# Mutating a nanobody against a helix-turn-helix regulator

The target, a putative HTH-type transcriptional regulator (or one domain of it) from an unclassified Candidatus Omnitrophota bacterium, reads: MSKPSIDPRILERAAKTLKALAHPDRLRIVEELRSRERAVGELTEKLGLAQAIVSKHLAQLKRAGVLESRTDANFRYYSLANPRGMEILNCIKKSCPGGK

The starting binder is a 114-residue nanobody, numbered sequentially: DVQLQESGGGLVQAGGSLRLSCAASGSISSIYLVGWWRQAPGKEREFVARILNNGHTLLADSVKGRFTISIDSAENTLALQMNRLKPEDTAVYYCFAFSSDSYWGQGTQVTVSS

Co-folded model of the target and the binder:
């Protein structure tokens, strides 16, 4: 019988991360942050979306712990909090072992 | 490809300190994100700390105030200063680097005895 179990709190955090990434625009945001932090205006230009829409996505990603933000002068910058979200994205792009 | 090698692990008493180092084959200051993960026996690998190439750091809540992450550009190394160690910090500590892909070191054992 199964002896190993995952702490339910870990499962809840994993589920929050997956939910936050389950949107094409949010995946694009994470991809744009692959190599460096970016200001909100820069992300808006790259995605071609209204700033309100991008800001809502960024807030969802930050709330889920995927992104972190900082303010410098009049600009807000976003970056990966850790590589977990990008590793999920890389796995999808490379057709993860065991995936169909 | 980035090759990473950890050093500085060992046995230490609770309340003690250790400093881990990670050497990289390329310029570590040019790598977007470098950091540390750890894995205790029977548990999943967990995030500890990371530093971006602009110097901005992030630490897991469980280690804030006790651990410090830094880059020594002159020595081309990533460091993790671990203070006030607890038995629950016992784990294999992995250096990792991320630019377009993830690269991992082989790990160094840290054991904290009560």
């Amino acid at each position: 019988m199964s002896k190993p179990s995952i702490d339910p709190r870990i499962l809840e955090r994993a589920a929050k991360t997956l939910k936050a990434l389950a949107h094409p625009d949010r995946l694009r945001i994470v991809e744009e942050l692959r190599s460096r932090e970016r200001a909100v205006g820069e992300l808006t230009e790259k995605l071609g979306l209204a700033q309100a829409i991008v800001s809502k996505h960024l807030a969802q990603l930050k709330r889920a712990g995927v992104l972190e933000s900082r303010t410098d002068a009049n600009f807000r910058y976003y970056s990966l909090a850790n590589p977990r979200g990008m590793e999920i994205l890389n796995c999808i792009k490379k057709s993860c072992p065991g995936g169909k | 490809d980035v090759q990473l090698q950890e050093s500085g692990g060992g046995l230490v008493q609770a309340g003690g300190s250790l400093r881990l180092s990670c050497a990289a084959s390329g310029s570590i200051s040019s790598i977007y994100l470098v950091g540390w993960w750890r894995q205790a026996p029977g548990k999943e690998r967990e995030f500890v700390a990371r530093i971006l190439n602009n110097g901005h750091t992030l630490l897991a809540d469980s280690v804030k105030g006790r651990f410090t992450i830094s880059i020594d550009s002159a020595e081309n190394t990533l460091a993790l200063q671990m203070n006030r160690l607890k038995p629950e910090d016992t784990a294999v500590y992995y250096c990792f680097a991320f630019s377009s892909d993830s690269y991992w070191g082989q790990g160094t054992q840290v054991t904290v005895s009560s």

The site takes in the target's Leu33–Glu37 segment, strand residues Arg70 and Leu80, the loop at Ala81 and Asn82, and a helix bearing Pro83, Met86 and Glu87. All structures and outcomes are computed, not measured, and may be mistaken. Each round mutates the binder and compares it with the reference, the best design so far.

## Round 1: Y32F and R50Y

Tyr32 in CDR1 hydrogen-bonds to the target backbone at Leu33 and Leu80 and lies against Arg34–Arg36. Arg50 in CDR2 bonds to the backbone at Leu80 and Ala81. The variant is predicted to bind worse and cannot be placed reliably. Losing either the hydroxyl or the guanidinium could explain this.

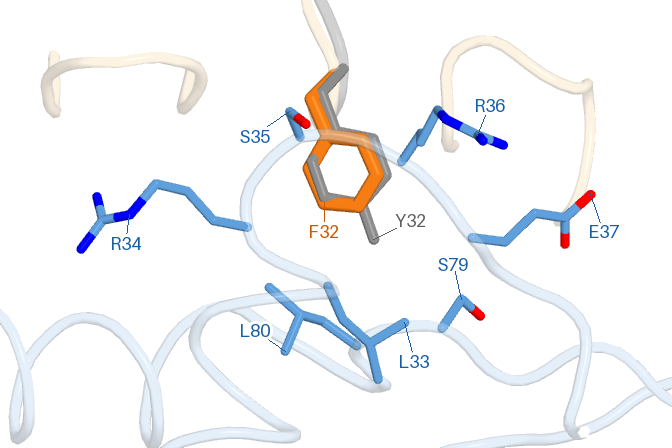
Y32F near target Leu33–Glu37 and Leu80, overlaid on the earlier pose, with the old side chain gray, the new orange and the target blue. Only one of the repeated predictions is pictured each time, with dashes for its possible hydrogen bonds; the description keeps to bonds found in a majority of the models.

## Round 2: R50G and S99D

Arg50, bonded to the target backbone, loses its side chain, while Ser99 in CDR3, which grazes target Arg34, becomes acidic. The pair underperforms in silico. No dependable pose emerges; the missing arginine is the natural suspect, though it is not tested alone here.

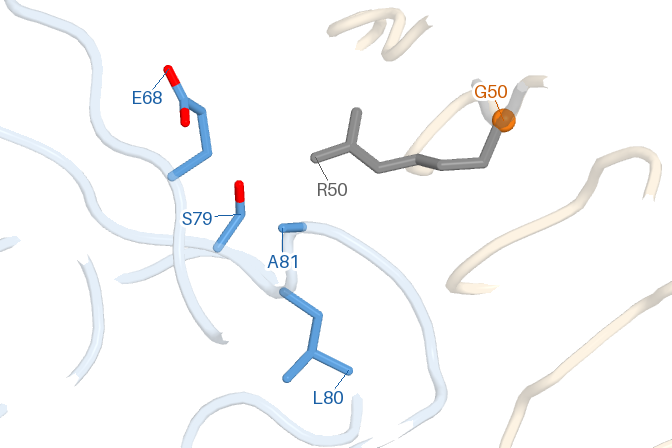
R50G overlaid on the earlier pose, beside target Glu68 and Ser79–Ala81.

## Round 3: S100N

Ser100 in CDR3 only brushes target Arg34 and Asn90. Predicted binding is essentially unchanged, and the reference stays. Asn100 bonds to target Asn90 through its own main chain, which does not call for any particular side chain.

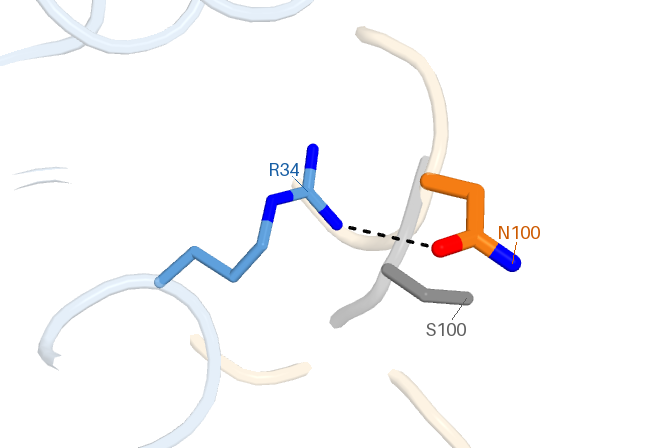
S100N with target Arg34.

## Round 4: N54T

Asn54 in CDR2 hydrogen-bonds to target Glu37. The mutation is predicted to boost binding and gives a new reference. Thr54 keeps the bond and also rests against the glutamate, so its compact, branched side chain probably adds a snug fit at no polar cost.

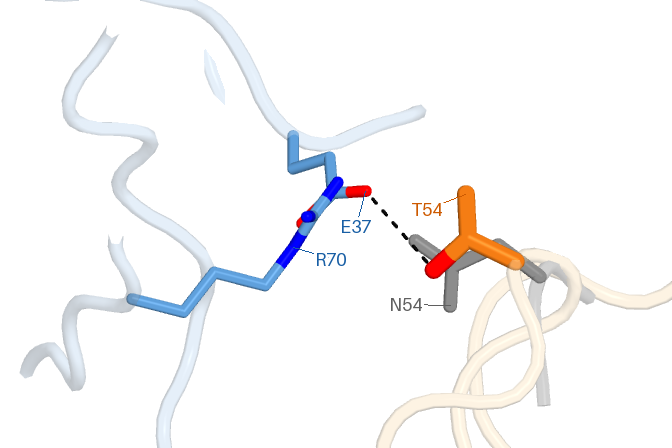
N54T with target Glu37 and Arg70.

## Round 5: L33Y

The binder's Leu33, in CDR1, makes glancing contact with target Leu80 and Asn82. Tyrosine here is predicted to diminish binding. The complex is too uncertain to read, but the ring may be too bulky for the space.

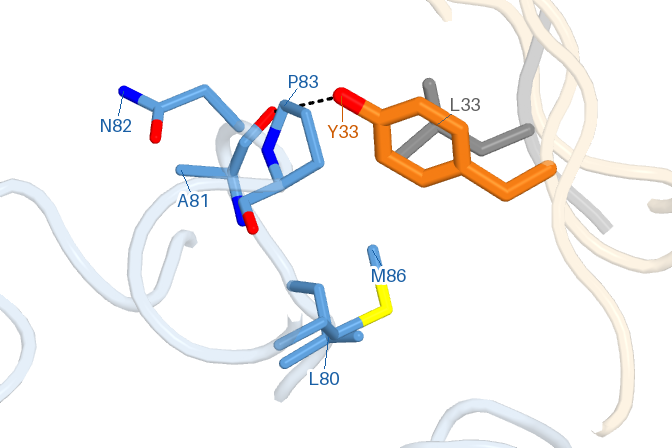
L33Y beside target Leu80–Pro83 and Met86.

## Round 6: L52K and L58D

In CDR2, Leu52 skims target Glu37 and Ser79, and Leu58 sits against Glu68 and Ala81. The variant is predicted to bind far worse, with no trustworthy pose. Asp58 would put negative charge beside target Glu68, although Lys52 may share the blame.

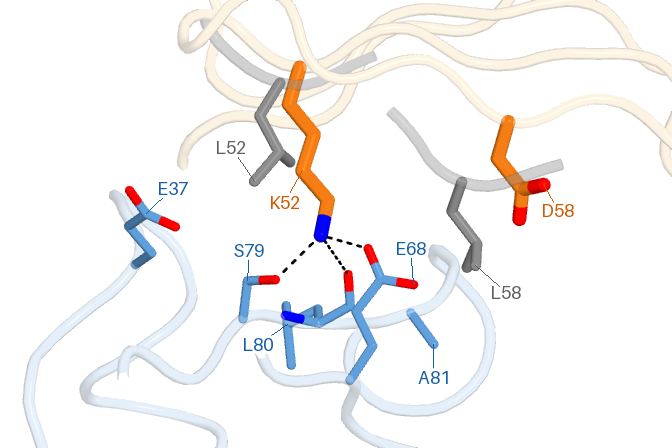
L52K and L58D with target Glu37, Glu68 and Ser79–Ala81.

## Round 7: R50Y and F96I

In the reference, Arg50 bonds to target Ser79 as well as the neighbouring backbone, and Phe96 in CDR3 covers target Pro83. These mutations underperform badly in silico and leave the docking unresolved. Tyrosine is unlikely to reproduce arginine's spread of hydrogen bonds, and isoleucine offers the proline no flat face.

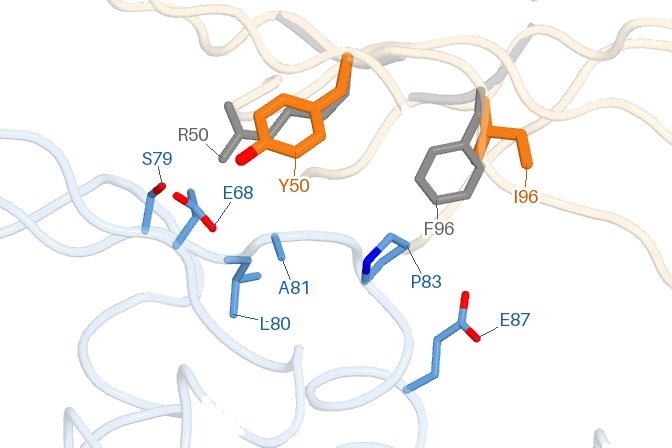
R50Y and F96I overlaid on the earlier pose, near target Glu68, Ser79–Ala81, Pro83 and Glu87.

## Round 8: D101G

Asp101 in CDR3 forms a salt bridge with target Lys94. Glycine is predicted to bind worse, and its placement is unreliable. The cost could come from the lost charge or from a floppier loop.

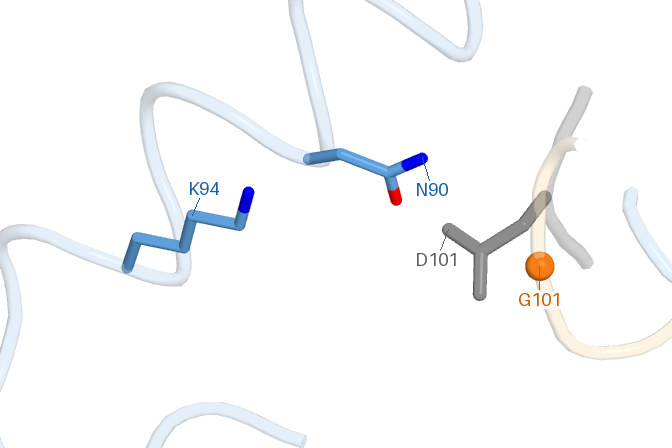
D101G with target Asn90 and Lys94.

## Round 9: L58N and S102G

Leu58 contacts target Glu68 and Ala81, while Ser102 in CDR3 hydrogen-bonds to target Glu87. Together the mutations are predicted to diminish binding sharply. No credible complex forms, perhaps because a nonpolar contact and a hydroxyl are given up at once.

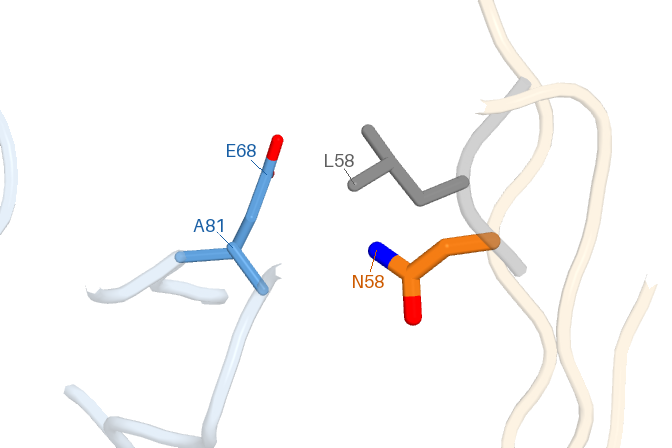
L58N with target Glu68 and Ala81.

## Round 10: F98V and S99D

Phe98 in CDR3 lies against target Leu80, Pro83 and Met86; Ser99 has no consistent partner. This pair is predicted to bind far better and becomes the reference.

Val98 retains Pro83 and Met86, and Asp99 lightly touches target Arg34 and Ser35. The binder's Tyr32 gains packing with target Leu33 and Ser79, and the binder's Leu33 settles against target Leu80. The smaller valine may let CDR1 seat more closely, and aspartate may suit the nearby arginine, but their contributions cannot be separated. Asp101 loses its bridge to target Lys94, so that pairing appears dispensable.

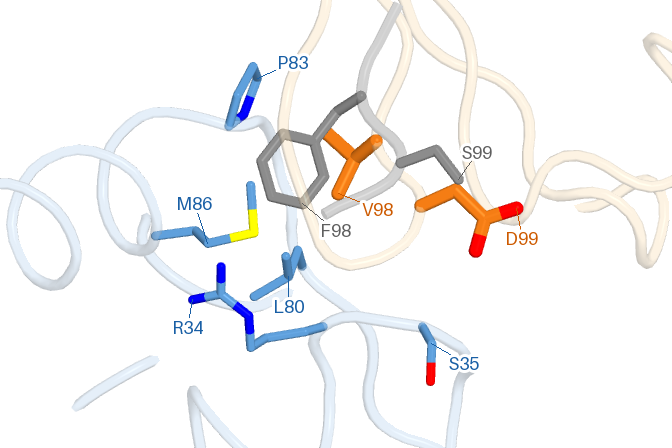
F98V and S99D with target Arg34, Ser35, Leu80, Pro83 and Met86.

## Round 11: Y32E

Tyr32 now nestles among target Leu33–Arg36, Ser79 and Leu80, with its backbone bonds intact. Glutamate underperforms by a wide margin in silico and yields no reliable pose. Despite the nearby arginines, this spot seems to need a ring and a hydrogen-bond donor more than a negative charge.

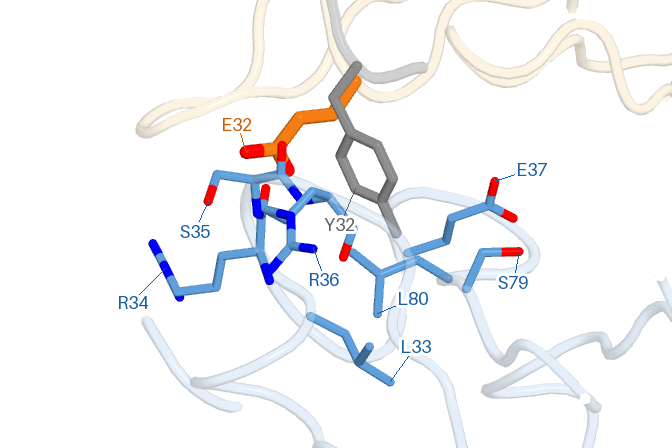
Y32E overlaid on the earlier pose, among target Leu33–Glu37, Ser79 and Leu80.

## Round 12: Y32W and V98P

Tyr32 bonds to the target backbone at Leu33 and Leu80, and Val98 meets target Pro83 and Met86. The variant is predicted to bind much worse, and its orientation is uncertain. Tryptophan is larger and lacks the hydroxyl, while proline could distort CDR3; either might suffice.

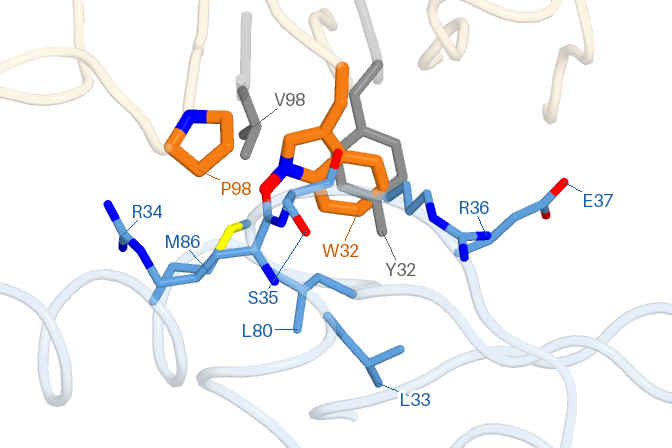
Y32W and V98P with target Leu33–Glu37, Leu80 and Met86.

## Round 13: Y32D and S100T

Tyr32 spans target Leu33 and Leu80, and Ser100 now bonds through its main chain to target Arg34. The mutations are predicted to diminish binding greatly, leaving no interpretable interface. Given round 11, the acid at 32 is the likelier cause, though threonine is not isolated.

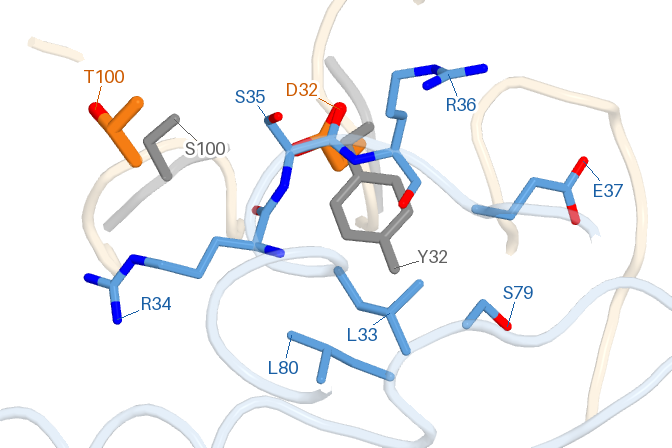
Y32D and S100T overlaid on the earlier pose, near target Leu33–Glu37, Ser79 and Leu80.

## Round 14: L58R and S102R

Leu58 rests on target Glu68 and Ala81, and Ser102 bonds to and leans against target Glu87. The double mutant underperforms heavily in silico.

Yet Arg58 forms a salt bridge with Glu68, and Arg102 forms one with Glu87 while reaching Met86. Meanwhile Arg50 loses its packing with target Ala81, and framework Trp104 loses target Pro83 and Glu87. The long side chains may win their charge pairs by disturbing more valuable contacts.

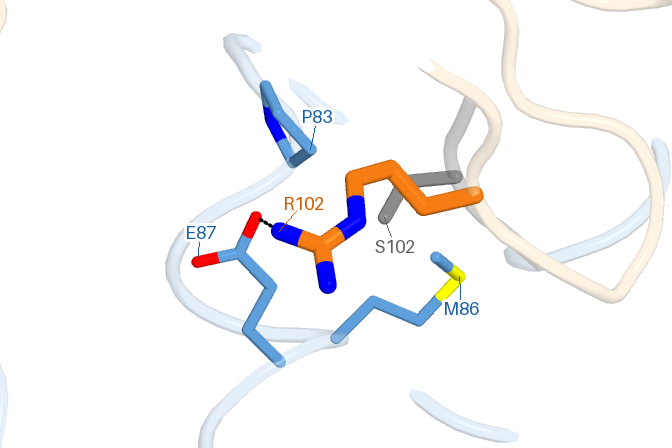
S102R with target Pro83, Met86 and Glu87.

## Round 15: T54N and H56R

Thr54 bonds to target Glu37, and His56 in CDR2 lies against target Arg70. This variant is predicted to bind worse. Asn54 keeps the bond, but Arg56 brings like charge up to Arg70. Asp101 gains a bridge to target Arg34, while binder Trp37 and Leu58 lose target Asn82 and Glu68, respectively. Repulsion is plausible, but undoing round 4 could itself explain the drop.

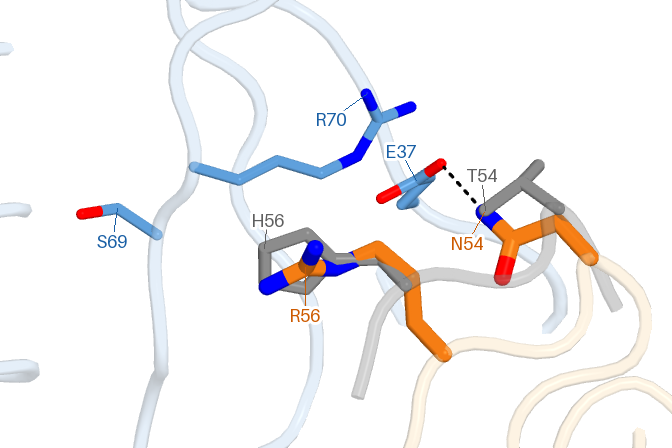
H56R and T54N with target Glu37, Ser69 and Arg70.

## Round 16: L52P and S102D

Leu52 contacts target Ser79, and Ser102 bonds to target Glu87. Predicted binding is far worse, without a convincing pose. Asp102 would face another carboxylate, and proline may bend CDR2 out of shape.

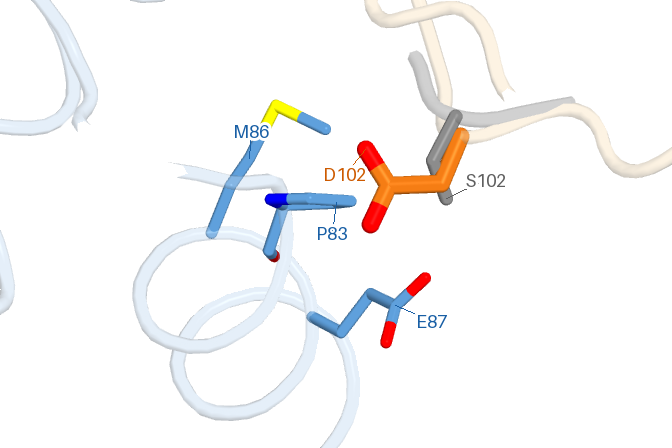
S102D overlaid on the earlier pose, beside target Pro83, Met86 and Glu87.

## Round 17: T57I and S100N

Thr57 in CDR2 has no lasting target contact, and Ser100 holds target Arg34 through main-chain hydrogen bonds. The pair outperforms the reference in silico and replaces it. Ile57 still has no steady partner and Asn100 keeps the same bonds, so the contacts do not explain the gain. S100N was neutral in round 3, but in a different background, so neither mutation can take the credit.

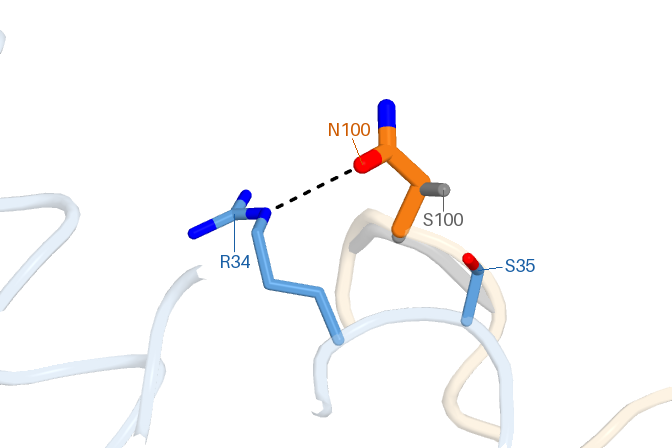
S100N with target Arg34 and Ser35.

## Round 18: R50V

Arg50 bonds to target Ser79 and the backbone of Leu80 and Ala81, and lies along Ala81. Valine is predicted to bind far worse and cannot be docked with confidence. This single mutation isolates the arginine, whose reach and hydrogen-bond donors probably matter in rounds 1, 2 and 7 too.

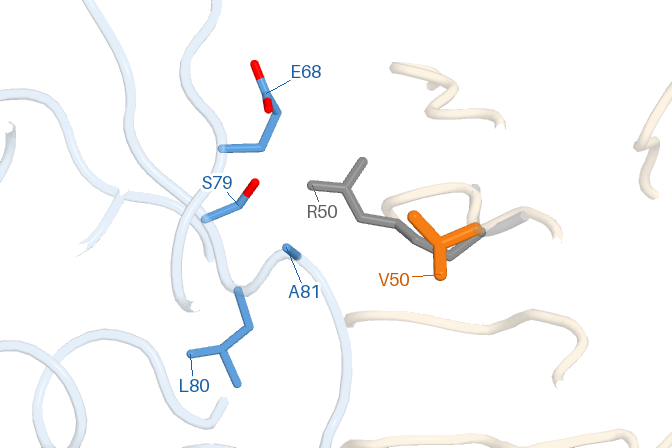
R50V overlaid on the earlier pose, near target Glu68 and Ser79–Ala81.

## Round 19: L52S

Leu52 sits against target Ser79. Serine performs about the same in silico, so the reference stands. Ser52 makes no persistent contact, suggesting that the leucine's packing contributes little.

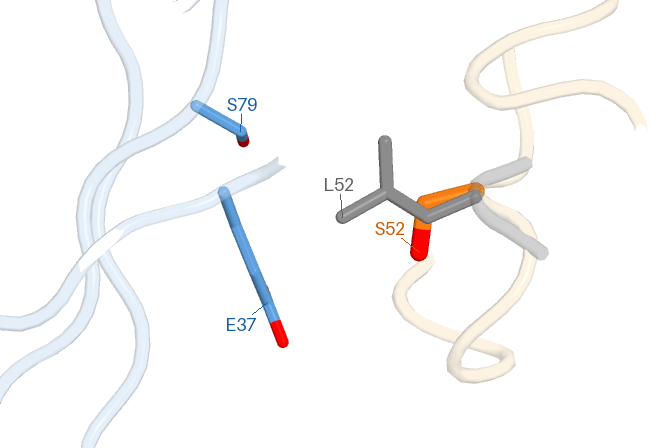
L52S with target Glu37 and Ser79.

## What this target wants

The best design comes from round 17 and carries N54T, T57I, F98V, S99D and S100N. It is predicted to bind far better than the start, with moderate confidence in the modelled interface.

Its sequence is: DVQLQESGGGLVQAGGSLRLSCAASGSISSIYLVGWWRQAPGKEREFVARILNTGHILLADSVKGRFTISIDSAENTLALQMNRLKPEDTAVYYCFAVDNDSYWGQGTQVTVSS

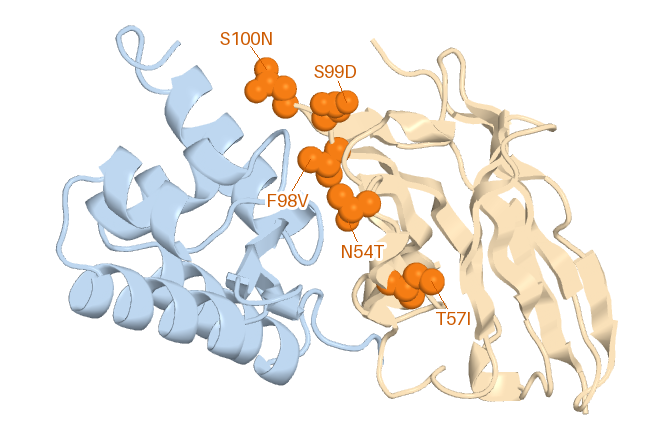
The final complex, with the target pale blue, the binder pale orange and the side chains that differ from the start as orange spheres.

Above all, the predictions favor side chains that hydrogen-bond to the target's exposed backbone: tyrosine at binder position 32 for Leu33 and Leu80, and arginine at 50 for Leu80 and Ala81. Every variant replacing either fares worse in silico.

Around the target's Pro83, the model favors nonpolar cover from binder Trp37, Phe96, Val98 and Trp104, with Val98 supported only in combination with Asp99. Facing target Glu37 and Glu87, it favors small hydroxyl side chains, Thr54 and Ser102. Leucine remains the preferred residue at binder positions 33 and 58, while 52 tolerates serine. The binder's main chain at 100 holds target Arg34, and framework Glu44, never mutated, pairs with target Arg13.

The predictions argue against tyrosine at binder position 33 and glycine at 101. Less firmly, since these mutations come in pairs, they discourage prolines at 52 and 98, like charges opposite target Glu68, Arg70 or Glu87, and arginines at 58 and 102 that gain salt bridges while neighbouring contacts are lost.